The target is an alpha-amylase SusG-like C-terminal domain-containing protein from Hymenobacter.

Target sequence: MHKLLLAEKRAYKQLLGARVGSAALRVGTPTAYSTANVCAFTKTAGSEQAFVVANVRNSTQAYPLPATLANTTWTYALTGGSFTLGTTLALPAYGYLVLKK

Starting antibody Fv, numbered sequentially along each chain: VH: EVQLVESGGGLVQPGGSLKLSCAASGFTISNRWIHWVRQASGKGLEWVGRIKPKSDGSATAYAASMRGRLTISRDDSKNTAFLQMNSLKSDDTAMYYCVIALNSSFTQWGQGTLVTVSS VL: DIVMTQSPLSLSVTPGEPASISCRSSQSVEIGKNMNALEWYLQKPGQSPQPLIYLASNRFSGVPDRFSGSGSGTDFTLKIIRVEAEDAGTYYCMQNVQVPRTFGQGTRLEIK

Predicted structure:
Amino acid sequence: MHKLLLAEKRAYKQLLGARVGSAALRVGTPTAYSTANVCAFTKTAGSEQAFVVANVRNSTQAYPLPATLANTTWTYALTGGSFTLGTTLALPAYGYLVLKK
Amino acid sequence: EVQLVESGGGLVQPGGSLKLSCAASGFTISNRWIHWVRQASGKGLEWVGRIKPKSDGSATAYAASMRGRLTISRDDSKNTAFLQMNSLKSDDTAMYYCVIALNSSFTQWGQGTLVTVSS
Amino acid sequence: DIVMTQSPLSLSVTPGEPASISCRSSQSVEIGKNMNALEWYLQKPGQSPQPLIYLASNRFSGVPDRFSGSGSGTDFTLKIIRVEAEDAGTYYCMQNVQVPRTFGQGTRLEIK
């Protein structure tokens, strides 16, 4: 089983649920920020952005955020809660987030 | 040094109005969400509302108990956020904190400003 | 609104002994796979609140490793493995899964 593909499939399920409310997820231009252990990318359409980040490993990963994303504040794609990205993000085994702004 | 400083609290009569300020120094607020949280004496914390960055249309949200009586605003050129409170009641008496997240792991709180609503 | 319920509301602990504080939410605070929007704060006497834990289990920078958070879904725990005098204060959990953000009622920790 491809661990990267599994994590992408799980994040993709959340992406399908979020696409109704996000032009960035539907038609946005992707930018990759992946590491060996973490699949990460943004999608941008005009002023709208989405950020998807998924740990593809069965252990906790500390994902170093790119400078352009560090210290920025987003909302959870399916709820109204806020999340401020730091300089690192600790992701549990196979953990993932879908964020928008 | 990174600071948030609230001001504008004081004694006001029921039915009155008050405008609180939250001045930031050591960083810029233009890309930050600004929250207000209050705490009545000897009680717990209560989220009051927030305002998004101008780039997100400065959209606001408020706790249901406060809806219609509060307006949160920002002036990014002065690095300052505001909480306008109207139709104040005695149970609005509380310490009011301005809150933001700075860098990844931190929620920055001001020291608070006390609002007392009493005859 | 999501109701956050803490227990106990007060506890008194001898220095060096463990402390454990529970937080229960009226609905799930999960925001993604294995990701829970649950935060812990400490308010020391006479001070504004300070952050301790985010995403249920991650310590904020500068928080001693004697603090740990755990739990998922609706049930969460903050533990202090060896309480020190400086840990005295009121501990709050908070959900950030949806608007409005809501806090637990607080747990006052006193040092014997």
């Amino acid at each position: 089983m491809h661990k990267l593909l599994l994590a992408e499939k799980r994040a993709y399920k959340q992406l399908l649920g979020a696409r109704v409310g996000s032009a960035a997820l539907r038609v946005g231009t992707p930018t990759a920020y992946s590491t060996a252990n973490v699949c990460a990318f943004t999608k941008t359409a005009g002023s709208e952005q989405a950020f998807v980040v998924a740990n593809v490993r069965n252990s906790t990963q500390a994902y170093p955020l790119p400078a352009t994303l560090a210290n920025t504040t987003w909302t959870y794609a399916l709820t109204g809660g806020s999340f401020t990205l730091g300089t690192t993000l600790a992701l549990p085994a196979y953990g993932y987030l879908v964020l928008k702004k | 040094e990174v600071q948030l400083v609230e001001s504008g609290g004081g004694l006001v009569q029921p039915g009155g109005s008050l405008k609180l300020s939250c001045a930031a120094s050591g960083f810029t607020i233009s890309n930050r969400w600004i929250h207000w949280v209050r705490q009545a004496s000897g009680k717990g914390l209560e989220w009051v509302g927030r305002i998004k960055p101008k780039s997100d249309g400065s959209a606001t949200a408020y706790a249901a108990s406060m809806r219609g009586r509060l307006t949160i605003s920002r002036d990014d050129s002065k690095n300052t956020a505001f909480l306008q409170m109207n139709s104040l009641k005695s149970d609005d008496t509380a310490m009011y904190y301005c809150v933001i997240a700075l860098n990844s792991s931190f929620t920055q709180w001001g020291q608070g400003t006390l609002v007392t609503v009493s005859s | 609104d999501i109701v956050m319920t803490q227990s106990p509301l007060s506890l008194s602990v001898t220095p060096g002994e463990p402390a454990s504080i529970s937080c229960r939410s009226s609905q799930s605070v999960e925001i993604g796979k294995n990701m829970n929007a649950l935060e812990w704060y400490l308010q020391k006497p006479g001070q504004s609140p300070q952050p301790l834990i985010y995403l249920a289990s991650n310590r904020f920078s500068g928080v001693p490793d004697r603090f740990s958070g755990s739990g998922s879904g609706t049930d969460f725990t903050l533990k202090i493995i060896r309480v020190e005098a400086e840990d005295a204060g009121t501990y709050y959990c908070m959900q950030n899964v949806q608007v409005p953000r809501t806090f637990g009622q607080g747990t006052r920790l006193e040092i014997k």

The structures and binding effects described here are inferred by computation, and none has been measured.

The first mutant carries light Asn34Thr + Asn58Asp, and computed binding goes down. These positions lie in CDR-L1 and CDR-L2. Neither the starting design nor the mutant can be placed reliably on the target, so contacts cannot explain the drop. The start remains the running best.

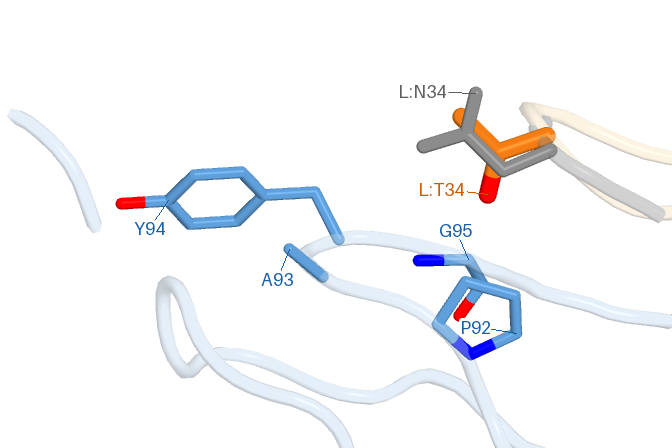
Light Asn34Thr near target Pro92, Ala93, Tyr94 and Gly95, with the old side chain gray, the new one orange and target residues blue. Here and below, any dashes link polar atoms that lie close in one sampled model; the discussion ignores those that don't recur across predictions.

Heavy Arg32Pro + light Asn96Leu is predicted to be damaging. It removes a charge from CDR-H1 and a polar amide from CDR-L3, but the placement is still too uncertain to tie the loss to either change.

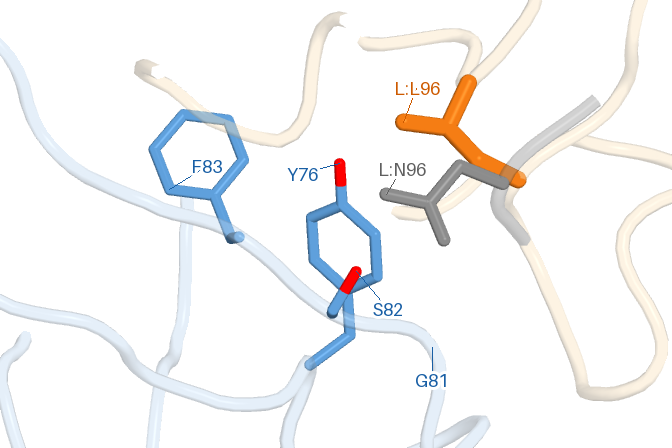
Light Asn96Leu with target Tyr76, Gly81, Ser82 and Phe83.

With light Ile31Phe, the modelled interaction gets stronger. The antibody now settles into a credible pose, with this CDR-L1 ring against target Tyr76 and Leu97. Aromatic and aliphatic surfaces are natural partners for phenylalanine, which probably gives the loop a hydrophobic foothold. This mutant becomes the running best.

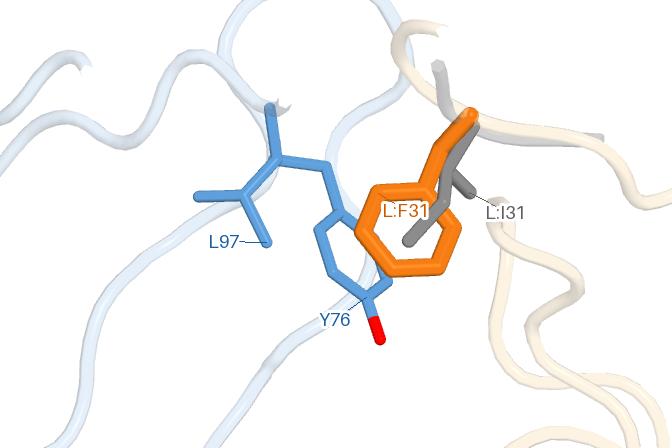
Light Ile31Phe with target Tyr76 and Leu97.

Next comes heavy Ala101Tyr + light Asn34Phe + Met35Val + Val97Ile, and computed binding goes up. Light Asn34 touched target Pro92 and hydrogen-bonded to the Ala93 backbone. In a shifted pose, phenylalanine gives up that bond to spread across target Leu91, Pro92, Gly95, Tyr96 and Leu97, a largely nonpolar patch that should suit it. Light residue 35 moves from target Leu91 and Pro92 to Tyr76 and Phe83.

In CDR-L3, light Ile97 keeps the backbone hydrogen bonds to target Thr79 and Gly81 and reaches Tyr76. Heavy residue 101, in CDR-H3, trades target Thr84 for Ser82, and heavy Asp56 gains a salt bridge to target Lys101. No mutation can be credited alone, and all four enter the running best.

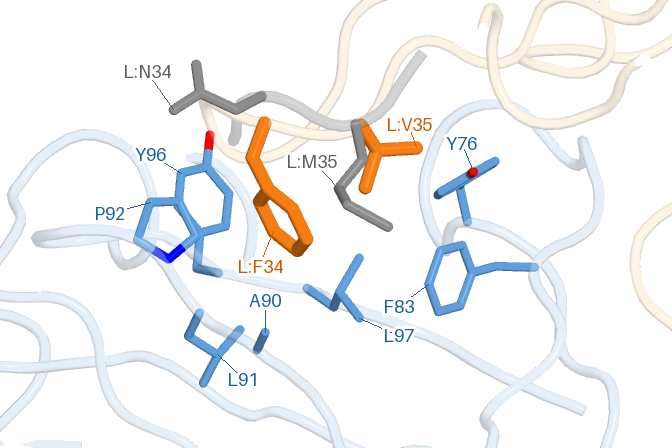
Light Asn34Phe + Met35Val, the old binder laid onto the new pose, with target Tyr76, Phe83, Leu91, Pro92, Tyr96 and Leu97.

Heavy Asp56Tyr + light Phe34Ile + Arg101Leu makes the modelled interaction weaker. The pose moves, and heavy Tyr56, in CDR-H2, lies against target Ala77 and Lys100 with no charge to sustain the salt bridge. Light Leu101 cannot make arginine's hydrogen bond to target Ser82, while light Ile34 keeps the hydrophobic patch apart from Gly95. The lost polar contacts are a plausible cause.

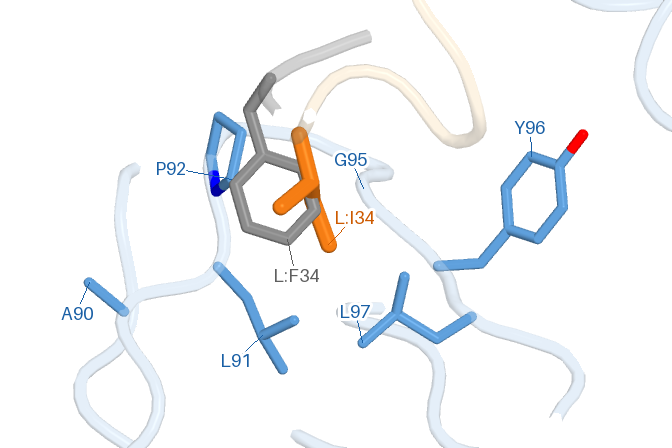
Light Phe34Ile with target Leu91, Pro92, Gly95, Tyr96 and Leu97.

Computed binding goes down with heavy Tyr101Gly + Asn103Tyr + Ser104Thr + light Leu55Thr. Heavy Tyr103 makes fuller contact with target Thr84, but heavy residue 104 loses its backbone hydrogen bond to that threonine. Heavy Gly101 has no side chain to reach target Ser82, and light Thr55 gives up a faint contact with target Phe83. The added ring apparently does not repay these losses along the strand.

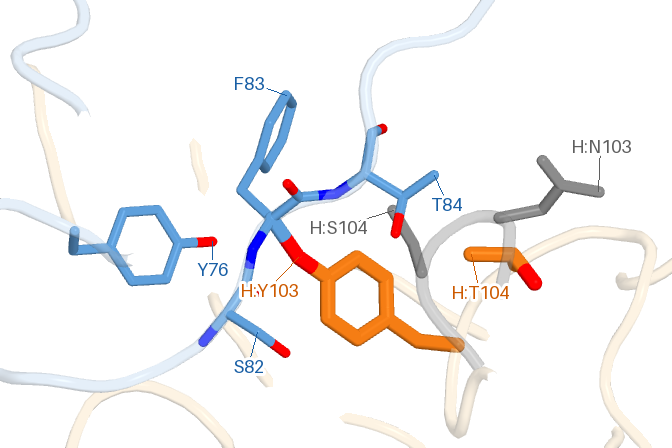
Heavy Asn103Tyr + Ser104Thr, the old binder laid onto the new pose, with target Tyr76, Ser82, Phe83 and Thr84.

Heavy Asp56Val + Gly57Val + light Leu55Phe is predicted to be severely damaging. No dependable pose remains. Valine cannot preserve the salt bridge from heavy Asp56 to target Lys101. Heavy Gly57 had no lasting contact, though its flexibility may help CDR-H2 turn, and a ring at light 55 might crowd target Phe83. These possibilities cannot be separated.

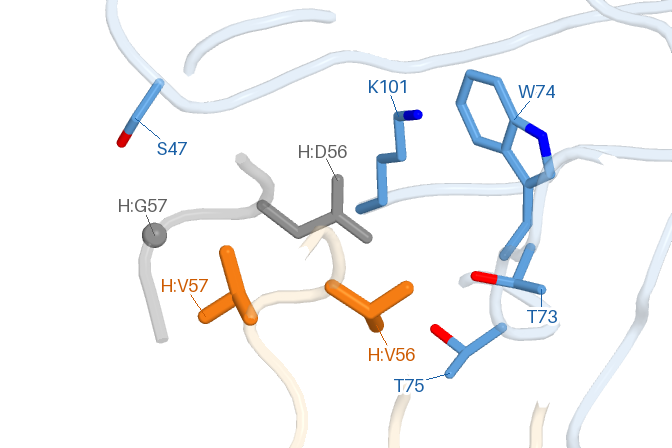
Heavy Asp56Val + Gly57Val with target Ser47, Thr73, Trp74, Thr75 and Lys101.

For heavy Ser55Leu + Ser104Pro + light Phe31Ala + Phe34Ile, computed binding holds about level. Light Phe31 reached target Gln14, Tyr76, Tyr96, Leu97 and Val98, whereas alanine keeps only Tyr76. Light Ile34 covers the same patch as phenylalanine. Heavy Pro104 exchanges a backbone hydrogen bond for contact along target Thr84, Leu85 and Gly86, and heavy Leu55 loses a marginal touch on target Ser47. Gains may offset losses, or the ring at light 31 may be dispensable by now. The running best is unchanged.

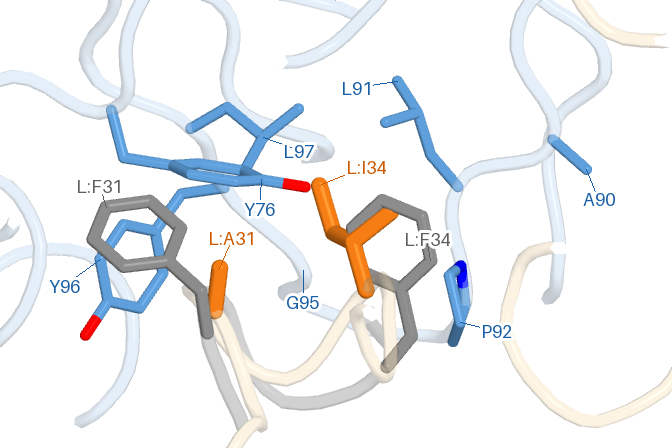
Light Phe31Ala + Phe34Ile with target Tyr76, Leu91, Pro92, Gly95, Tyr96 and Leu97.

Under light Gly32Met + Ile97Asn, the modelled interaction gets much weaker. The pose becomes unreliable. Light Gly32 paired its backbone with that of target Tyr96, a close approach that may leave little room for methionine. Light Ile97 rested against target Tyr76 while bonding through its backbone to Thr79 and Gly81, and a polar amide may fit poorly there.

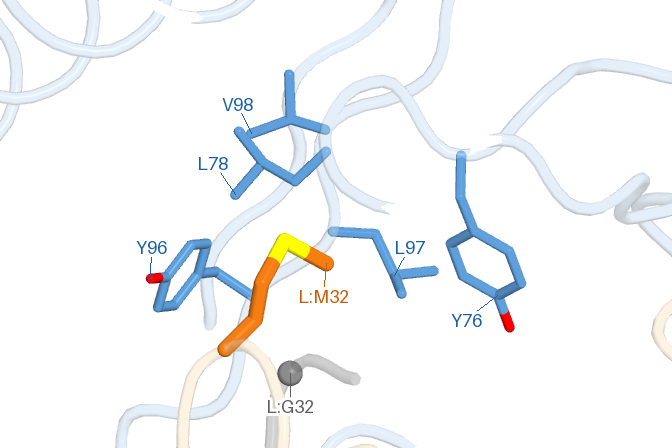
Light Gly32Met with target Tyr76, Leu78, Tyr96, Leu97 and Val98.

Light Val35Phe, on its own, sends computed binding sharply down. Valine sat against target Tyr76 and Phe83, but the ring goes instead to Leu91, Pro92, Tyr96 and Leu97. Its neighbour, light Phe34, loses target Tyr96 and Leu97, and heavy Asp56 loses close contact with target Lys101. In this setting the adjacent rings seem to compete for one patch.

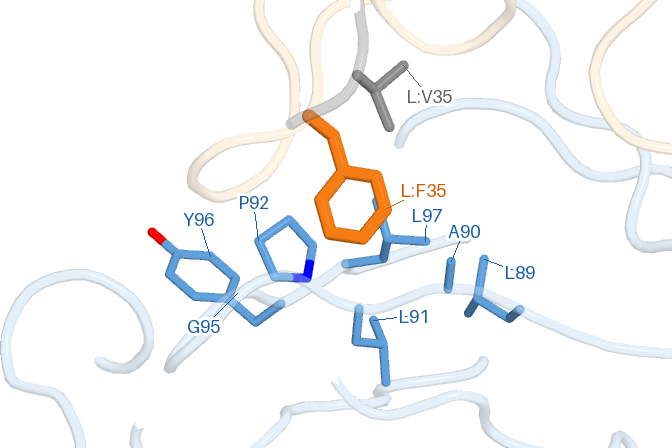
Light Val35Phe with target Leu91, Pro92, Gly95, Tyr96 and Leu97.

The mutant light Lys33Pro + Phe34Tyr + Asn96Leu is predicted to be highly damaging. It has no trustworthy placement. Light Lys33 formed a salt bridge with target Glu8 and lay along Tyr94 and Tyr96, and proline removes the charge while constraining the loop. Tyrosine at light 34 brings a hydroxyl to the nonpolar patch. Light Asn96 hydrogen-bonded to the target Ser82 backbone, which a leucine side chain cannot do. Any of these could contribute.

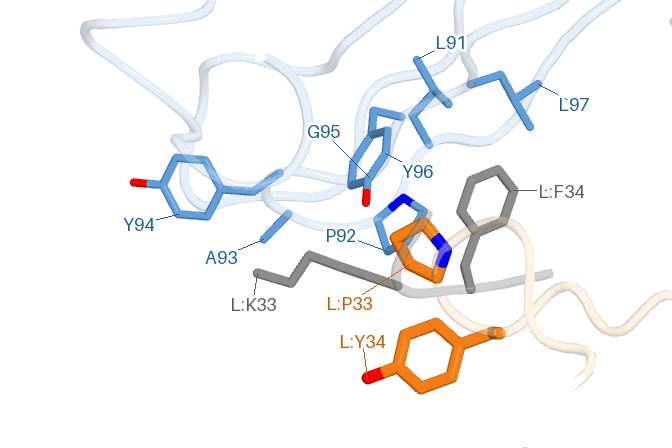
Light Lys33Pro + Phe34Tyr, the mutant laid onto the earlier design's pose, with target Leu91, Pro92, Tyr94, Tyr96 and Leu97.

With light Phe31Val + Lys33Arg + Ile97Ala, computed binding goes up substantially. The pose shifts, and light Val31 sits compactly against target Tyr76 and Thr79. Light Ala97 lets go of Tyr76 but keeps the backbone bonds to target Thr79 and Gly81. Light Arg33 loses the salt bridge to target Glu8 and approaches the like-charged Arg10, yet pairs its backbone with target Tyr96.

Heavy Asn103 and Ser104 gain target Gly86 and Phe83, respectively, while heavy Asp56 loses its salt bridge. Smaller side chains at light 31 and 97 may let the antibody seat better, though neither is tested alone. This is the new running best.

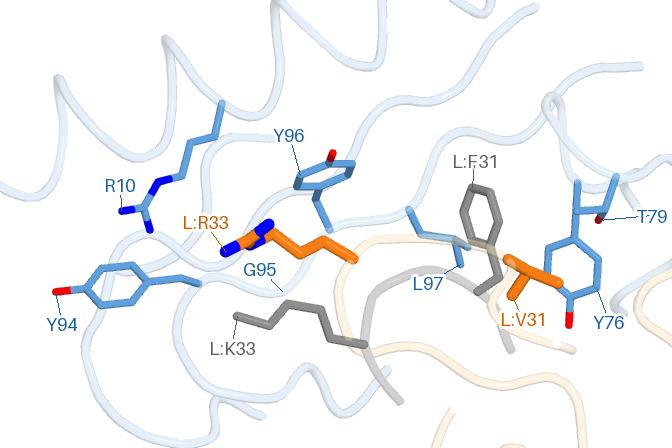
Light Phe31Val + Lys33Arg with target Arg10, Tyr76, Thr79, Tyr94, Tyr96 and Leu97.

Heavy Tyr101Pro + light Val35Phe is predicted to be advantageous. Heavy residue 101 only grazes target Thr84, before and after. In this pose light Val35 fell just short of target Leu91, Pro92, Tyr96 and Leu97, and phenylalanine now lies firmly against them, while light Phe34 loses target Gly95.

The same ring was damaging earlier, when valine already had partners and the loop sat differently. It now appears to fill a vacancy, although the proline may also help by shaping CDR-H3. Both mutations join the running best.

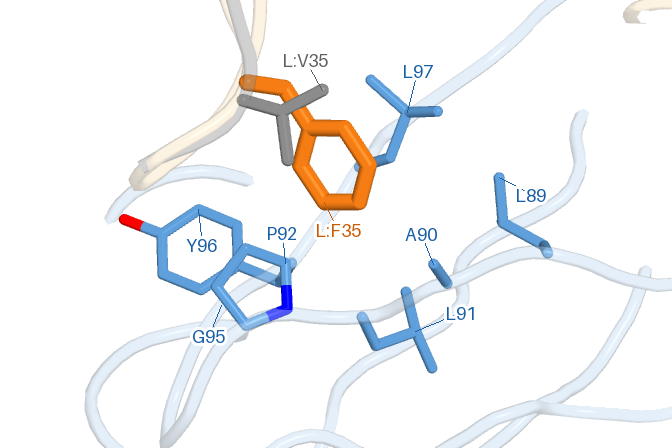
Light Val35Phe with target Leu91, Pro92, Gly95, Tyr96 and Leu97.

Light Arg33Lys leaves the modelled interaction essentially unchanged. Lysine moves away from target Arg10 and touches Gly95, keeping both the side-chain contact and the backbone bond with Tyr96. This suggests that arginine itself was not the source of the earlier large gain. The running best keeps Arg33.

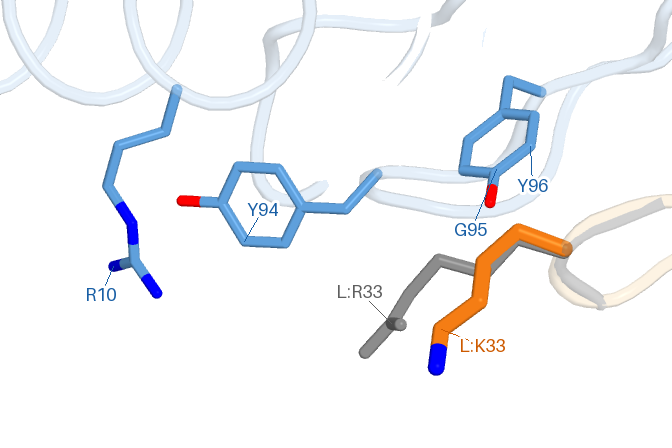
Light Arg33Lys with target Arg10, Tyr94, Gly95 and Tyr96.

After heavy Ser104Asn + light Phe35Leu + Tyr54Thr + Val99Ile, the modelled interaction gets weaker. Light Leu35 holds target Pro92 and Leu97 but not Leu91 or Tyr96. Heavy Asn104 still bonds to the target Thr84 backbone but loses the bond to Gly86, and heavy Asn103 parts from target Asn71. Light framework residue 54 loses a slight contact with target Phe83, while light Ile99 merely skims target Gly80 and Gly81. Thinner hydrophobic cover and lost CDR-H3 bonds could both matter.

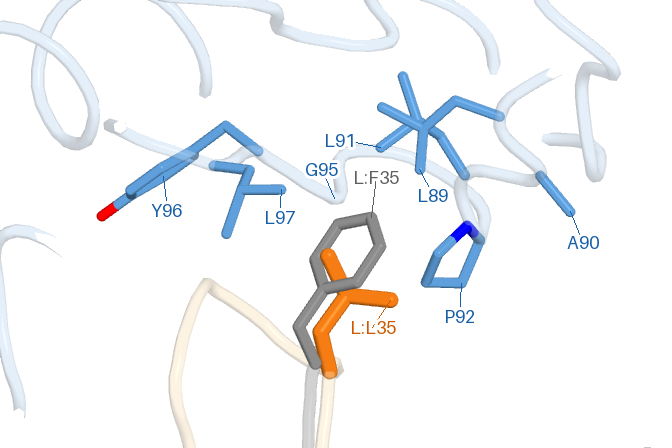
Light Phe35Leu with target Leu91, Pro92, Gly95, Tyr96 and Leu97.

Light Gln98Leu is predicted to be tolerated, with no clear gain. Glutamine only brushed target Thr79 and Gly81, while leucine rests against Thr79, and light Arg33 no longer sits close to the charge of target Arg10. These changes seem to count for little, and the running best stays.

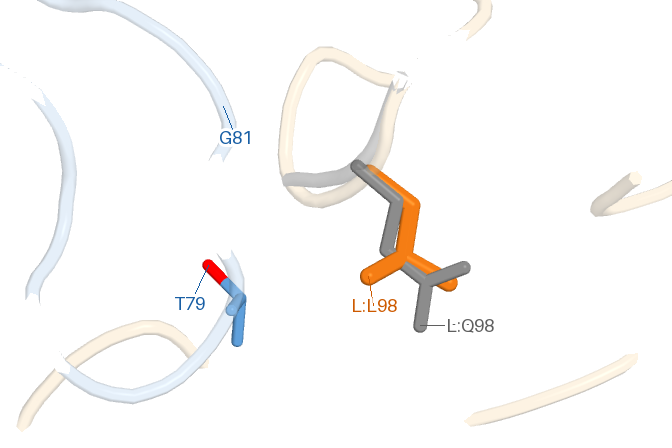
Light Gln98Leu with target Thr79 and Gly81.

The best design overall is therefore the one reached with heavy Tyr101Pro + light Val35Phe. Relative to the start, it carries heavy Ala101Pro + light Ile31Val + Lys33Arg + Asn34Phe + Met35Phe + Val97Ala. Its computed binding is far stronger, and its interface is modelled with confidence.

Final sequence: VH: EVQLVESGGGLVQPGGSLKLSCAASGFTISNRWIHWVRQASGKGLEWVGRIKPKSDGSATAYAASMRGRLTISRDDSKNTAFLQMNSLKSDDTAMYYCVIPLNSSFTQWGQGTLVTVSS VL: DIVMTQSPLSLSVTPGEPASISCRSSQSVEVGRFFNALEWYLQKPGQSPQPLIYLASNRFSGVPDRFSGSGSGTDFTLKIIRVEAEDAGTYYCMQNAQVPRTFGQGTRLEIK

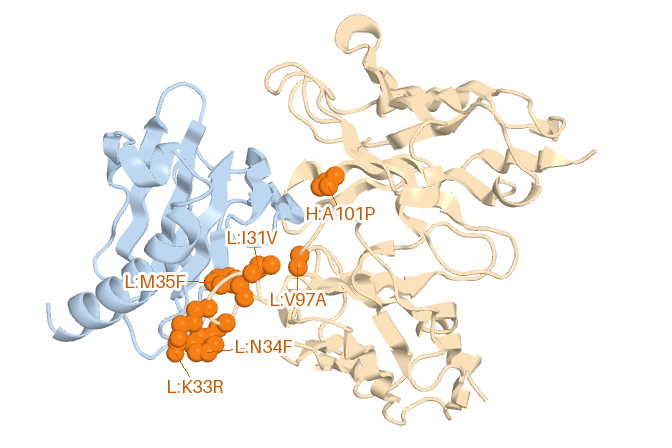
The whole final complex, with the target pale blue, the binder pale orange and side chains that differ from the start as orange spheres.

The predictions favor hydrophobic cover over target Leu91, Pro92, Tyr94, Tyr96 and Leu97, supplied by light Phe34 and Phe35, provided the pose leaves room for both rings. Beside them, light 33 takes either arginine or lysine, lying along target Tyr96 and pairing with its backbone. Compact residues suit the surface around target Tyr76 and Thr79, as with light Val31 and Ala37, while light Leu55 meets target Phe83.

They also favor hydrogen bonds along the target stretch from Thr79 to Gly86. Light Ala97 bonds through its backbone to Thr79 and Gly81, light Asn96 and Arg101 bond to Ser82, and heavy Ser104 bonds to Thr84 and Gly86. Heavy Asn103 adds a bond to target Asn71, and heavy Trp33 covers target Thr73, Thr75 and Ser82. The salt bridges to target Glu8 and Lys101 appear dispensable in this pose.

The changes to avoid, though seen only in combination, are bulk at light Gly32, proline at light 33, a polar side chain at light 34 or 97, and leucine in place of light Asn96 or Arg101. Above all, the predictions favor matching side-chain size to the space the current pose leaves, over simply adding bulk.